Mutating a minibinder against a TsaA-like protein

A tryptophan in a loop is the most distinctive residue at this site on the target, a TsaA-like domain-containing protein from Dethiosulfovibrio. Facing it is a three-helix minibinder of 68 residues. All structures here are modelled, so every effect on binding is a prediction, not a measurement.

Target sequence: MRKKHEIEPLGVIKSPYKTKEEIPRQGHFKPEVEAVAVLDEKWREGMKGLELCDRLVFLFLFDRSEGAKLTANAHWLDGEKGVFATRSPNRPNGIGMTEVEVISVEGLEIRFRGPDMLDGTPLVDIKPVVDTGRSNG

Starting binder: QKFTSEDEFLLFDLIDQLEEALKRKLSPEKKAIVADQLQKMQNYFAKNPVPEEAREMVAALMKALEAQ

Folding the sequences together gives this model.
Amino acid sequence: MRKKHEIEPLGVIKSPYKTKEEIPRQGHFKPEVEAVAVLDEKWREGMKGLELCDRLVFLFLFDRSEGAKLTANAHWLDGEKGVFATRSPNRPNGIGMTEVEVISVEGLEIRFRGPDMLDGTPLVDIKPVVDTGRSNG
Amino acid sequence: QKFTSEDEFLLFDLIDQLEEALKRKLSPEKKAIVADQLQKMQNYFAKNPVPEEAREMVAALMKALEAQ
């Protein structure tokens, strides 16, 4: 059995989605919907330079998922699909990933468009979006 | 069995993956895999109620695959 590791969240996401039913389909921006990522003070120095980013990838925890499943039934494929070939929140370690559009970075707050997670979702990491293969050819 | 909200999520998750894959020219091997997946989805749609958007998106993906 492999050793478990602990992850300390960077902060929380405040979004307008209170229930899973309100959340849009994964993988699409909703340009009219805004949210805020609020980081804890201890991470402030890590935010330097984020104001230059137009798009970020947020990694977060599905802390309200129903538990991990290794497969999902795919009735339209005559079989089961493995969870790692899906974006299901019911996955080991419950890590979610969403690309967001940055509106502003002020203090410990990142205001953004394109939330697809519940209000109060723990934010665990932030990475810039880099388009290295498409604009260069 | 009834088409659940989880079924809807997984269906559109797959459609999104196929749409992303088709943004690039596919190898012959991957093209065959995508074609098989799209055909199985159409076969399922012919016998089962699904959201109309899914039917439209899969039809568009079939046309996009044929254009490669």

Each design is compared with the parent sequence, the best binder up to that point. Mutations are always in the binder.

In helix 1, L10 rests against target A72, W76 and T86. Does L10N push affinity up or down? Up, by prediction, and the mutation is kept. N10 still touches W76 and adds a hydrogen bond to the backbone of target N73, suggesting that a small amide suits this partly polar spot.

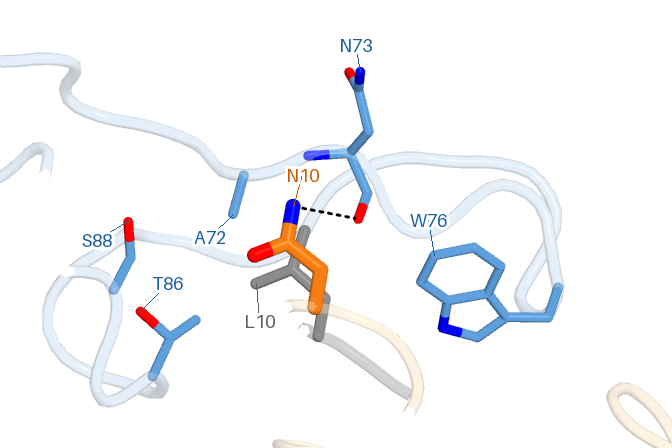
L10N beside target A72, N73, W76 and T86, with the old side chain gray, the new one orange and target residues blue. These views use one predicted model apiece and draw its polar contacts as dashes; the discussion ignores those that don't recur across predictions.

Does L14D, replacing a helix 1 leucine that touches target L77, disrupt association? No, predicted association improves, and D14 joins the parent sequence. The aspartate hydrogen-bonds to target W76 and forms a salt bridge with target K81, which probably outweighs the lost hydrophobic contact. Binder M41 also gains a backbone hydrogen bond to W76 and contact with L77.

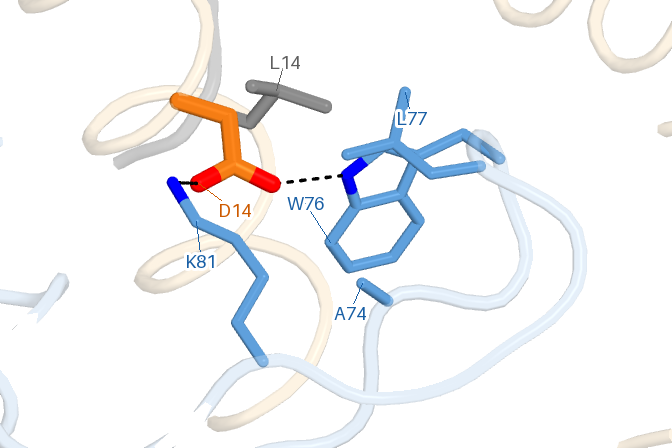
L14D with target A74, W76, L77 and K81.

Binder N10 meets target W76 and the N73 backbone. Before N10H goes on an order sheet, does it hurt binding? No, it is predicted to be essentially neutral, and N10 stays. Histidine lies against target A72 and W76 but loses the backbone bond, apparently an even trade.

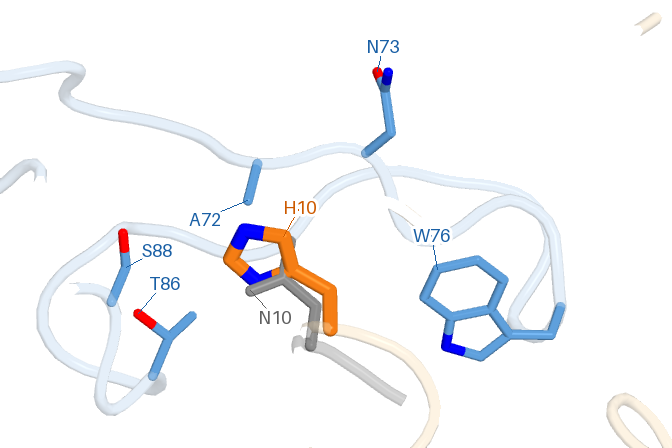
N10H with target A72, N73, W76 and T86.

Which way does affinity move with L11F, at a helix 1 leucine lying against target W76? Down, in the model, so L11 stays. Phenylalanine touches W76 too, and the contacts do not explain the loss; the rigid ring may simply fit less well.

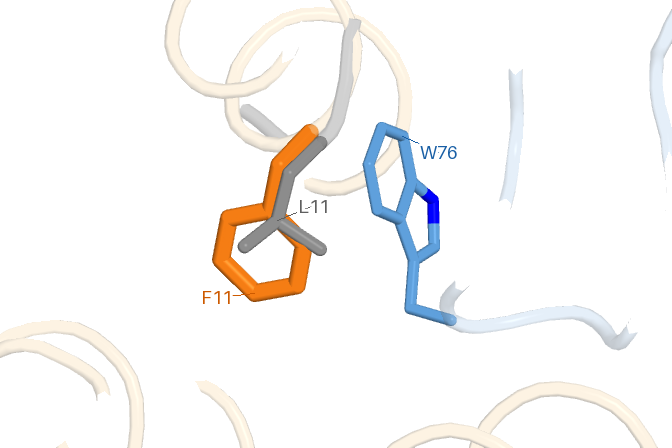
L11F beside target W76.

Binder F3, in a loop, leans on target W76, while binder E66 in helix 3 has no lasting contact. Do F3L and E66R disrupt association? No, they are predicted to promote it, and both carry forward. L3 only grazes W76, and R66 finds no partner. Binder E6 gains a hydrogen bond to target N90, while binder N10 loses its bond to target N73. Neither mutation can be credited alone.

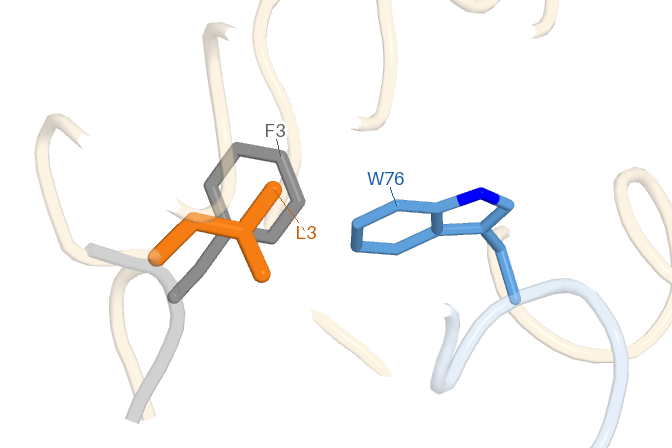
F3L beside target W76.

In helix 1, E6 pairs with target K69 and hydrogen-bonds to N90, though it lies near the like-charged target E66. Binder D13 touches target T86 and holds R87 by both a salt bridge and a backbone hydrogen bond. Would E6D with D13E hurt binding? Yes, predicted binding suffers, and the pair is dropped. D6 loses steady contact, and E13 touches T86 and R87 without either polar link. The charges are unchanged, so side-chain length probably matters at one or both positions.

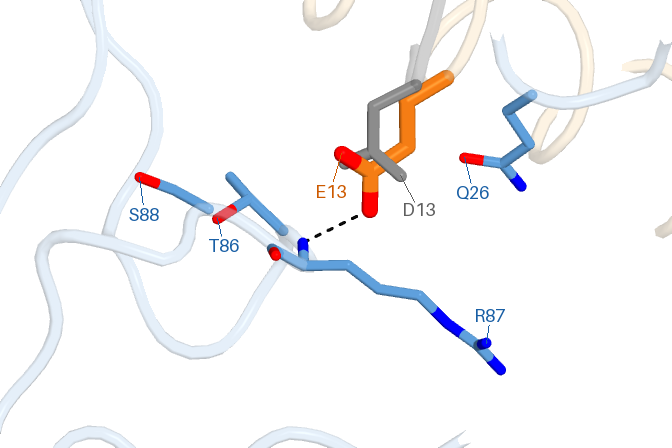
D13E with target Q26, T86, R87 and S88.

E52 in helix 3 has no steady partner on the target. Would you expect E52Q to raise or lower affinity? Neither, the prediction suggests, and the parent sequence stands. Q52 is equally unengaged, and binder F9 loses contact with target Q26 at little apparent cost.

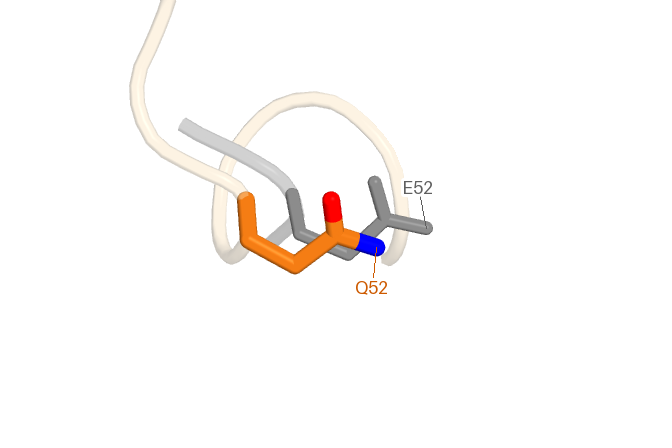
E52Q, with no target residue near enough to draw.

Does M62R, at a helix 3 methionine with no lasting target contact, interfere with association? No, modelled association is about the same, and M62 stays. The arginine does not engage the target either, which probably explains why the added charge matters so little.

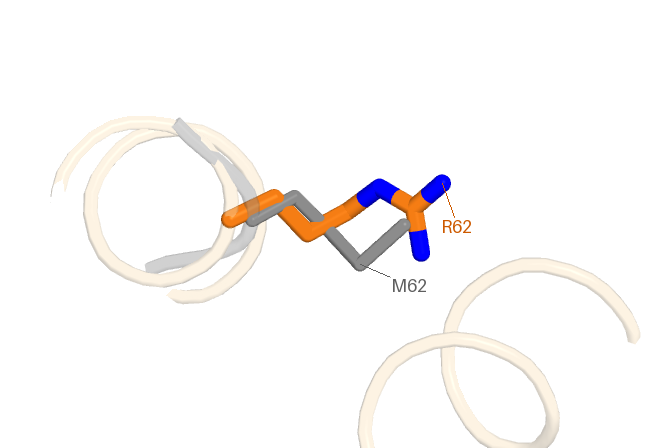
M62R, with no target residue close enough to show.

Would it hurt binding to order D7E and L11K, at two helix 1 residues touching target W76? Yes, predicted binding suffers badly, and neither is kept. The binder cannot be placed reliably, so its new contacts are unknown. Putting a charge where leucine meets the tryptophan ring is a plausible cause, but D7E may contribute.

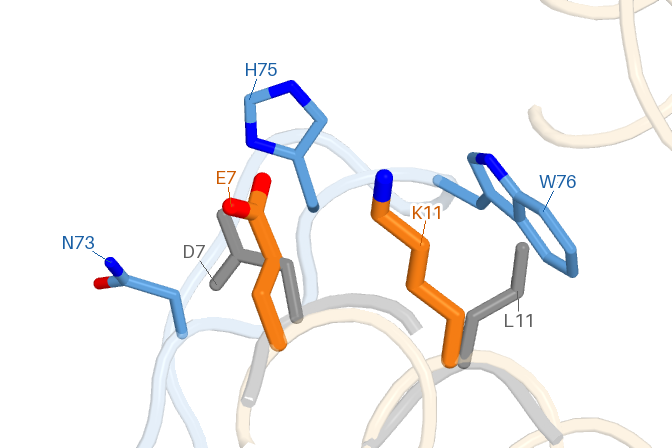
D7E and L11K with target N73, H75 and W76.

Binder D14 bonds to target W76 and K81, and D16, also in helix 1, forms a salt bridge with target R87. Do D14E and D16N send affinity up or down? Far down, as computed, and both aspartates stay. E14 merely touches K81, while N16 hydrogen-bonds to the backbone of target Q26. Both salt bridges vanish, as do the hydrogen bonds from binder positions 14 and 41 to W76. New bonds to target H75 and N73 apparently cannot compensate. The extra length at 14, the lost charge at 16, or both may be responsible.

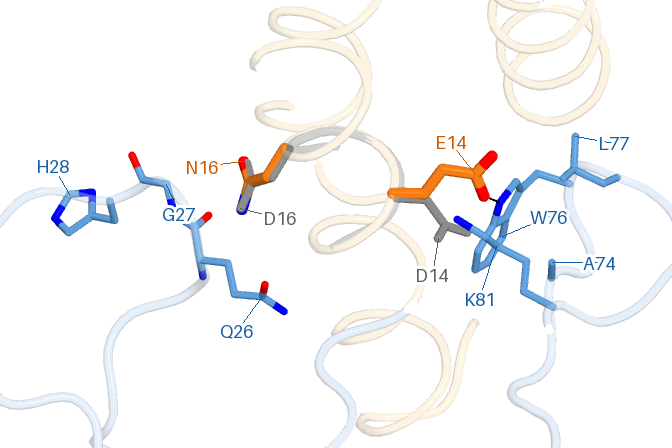
D14E and D16N with target Q26, W76, L77 and K81.

Binder L11 rests on target W76, while P51, in a binder loop, has no regular contact. Do L11R and P51T disrupt association? Yes, severely, by prediction, and the parent sequence is unchanged. R11 still reaches W76, but binder D7 and N10 lose their contacts with it as D14, I15 and F45 settle against it. Arginine may disturb how the ring is seated, though an effect of losing the proline cannot be excluded.

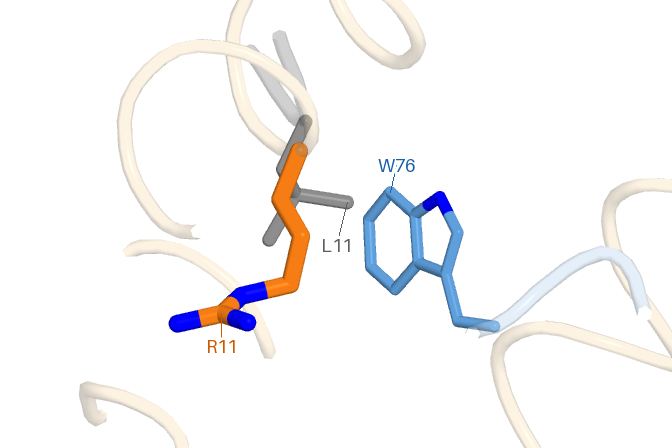
L11R beside target W76.

In helix 2, K40 lies against target L77. Is there a cost to binding in ordering K40F? Yes, binding is expected to weaken, so lysine stays. F40 touches more of the target, reaching W76, L77 and D78, but binder M41 loses its backbone hydrogen bond to W76. The bulky ring may nudge the two backbones apart.

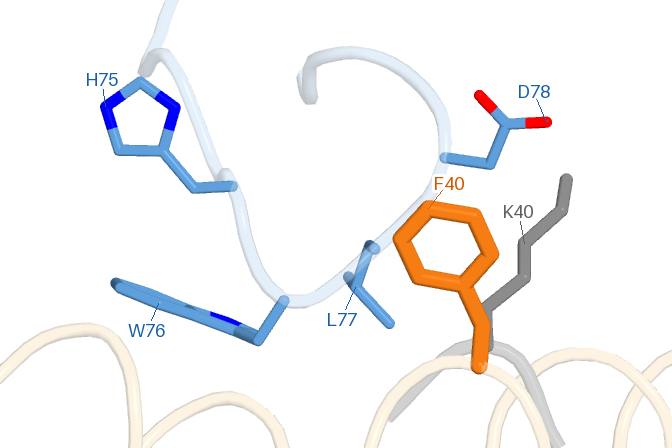
K40F with target H75, W76, L77 and D78.

Binder L11 contacts target W76, and binder D13 touches T86 and bonds to R87 of the target. Where do L11R and D13T together take affinity? Sharply down, in the model, and both are discarded. No dependable bound arrangement emerges. The pair probably weakens two anchors at once, adding a charge beside W76 and removing one that pairs with R87, but their shares cannot be separated.

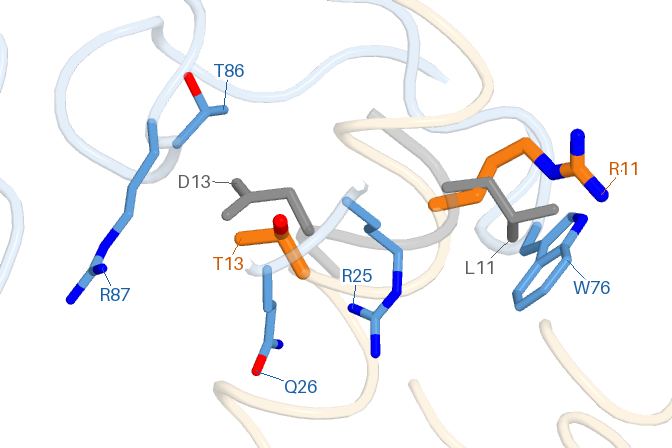
L11R and D13T with target R25, W76, T86 and R87.

Does Q37N, shortening a helix 2 glutamine that touches target L77, disturb association? No, predicted association is essentially unaffected, and Q37 remains. Asparagine keeps the L77 contact, so either amide seems long enough here.

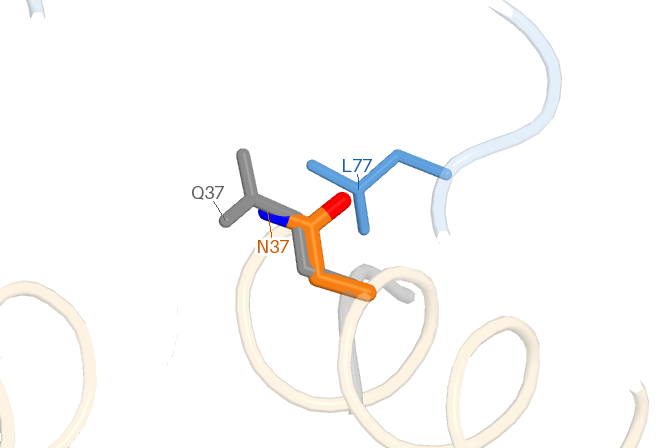
Q37N beside target L77.

S5 in helix 1 just brushes target E21, and K30 in helix 2 has no persistent contact. Before S5A and K30R are ordered, do they hurt binding? No, they are predicted to help, and both are kept. Neither new residue holds a contact with the target, so the interface does not explain the gain. Alanine generally favors helices, but neither mutation is tested alone.

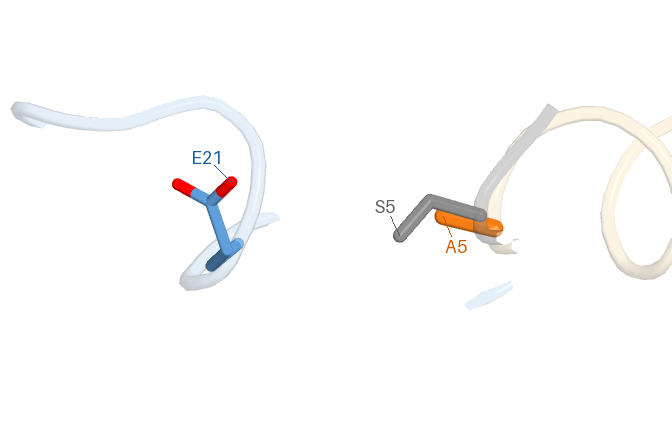
S5A near target E21.

Neither K25, in a binder loop, nor E52 in helix 3 keeps in touch with the target. Do K25P and E52Q push affinity up or down? Down, by computation, and the pair is dropped. Both positions remain unengaged. Since E52Q alone is about neutral on an earlier parent sequence, proline is the likelier cause, perhaps by constraining the loop between helices.

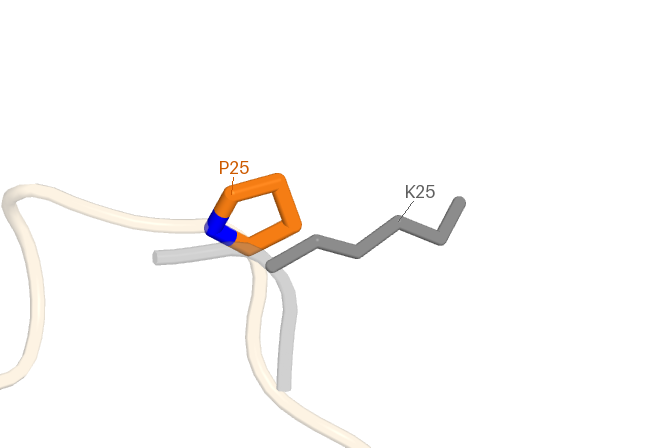
K25P, with no target residue within drawing range.

Does A21N, at a helix 1 alanine with no stable target contact, disrupt association? No, modelled association hardly changes, and A21 stays. The asparagine finds no partner either, so its amide probably has little to add.

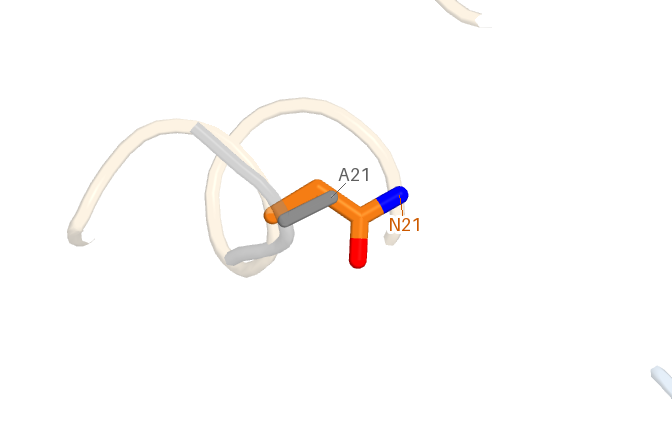
A21N, with no target residue near enough to appear.

The best design overall carries F3L, S5A, L10N, L14D, K30R and E66R. It is predicted to bind far better than the starting binder, and its interface is modelled with confidence.

Final binder: QKLTAEDEFNLFDDIDQLEEALKRKLSPERKAIVADQLQKMQNYFAKNPVPEEAREMVAALMKALRAQ

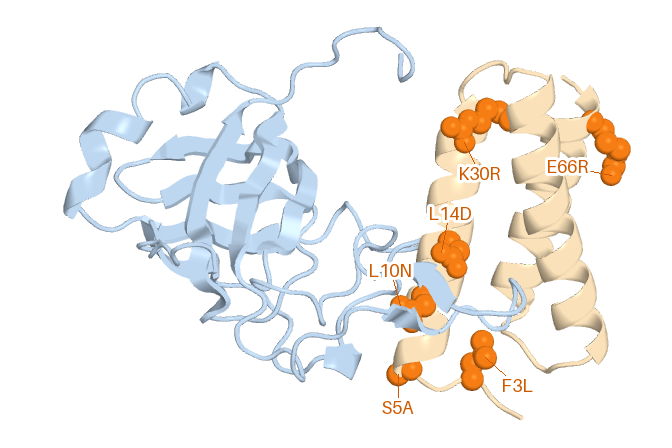
The whole final complex, with the target pale blue, the binder pale orange and the side chains that differ from the start as orange spheres.

What does this target want from a binder? The predictions favor a close fit around target W76, supplied by binder L3, D7, N10, L11, M41 and Y44, with Q37, K40 and M41 covering target L77. Position 11 does best as leucine: phenylalanine is worse, and every design with lysine or arginine there fares far worse, though each carries a second mutation. Position 10 favors polar asparagine or histidine over leucine, and position 37 accepts either amide.

Around that core, the predictions favor acids that meet the target's positive residues. Binder D14 pairs with K81 and also hydrogen-bonds to W76, binder D13 and D16 pair with R87, binder E6 with K69, and binder E8 and E53 with R25. Aspartate and glutamate should not be assumed interchangeable, since every paired mutation that swaps them at the interface lowers predicted binding. The models also argue against phenylalanine at binder position 40 and, less directly, proline at 25.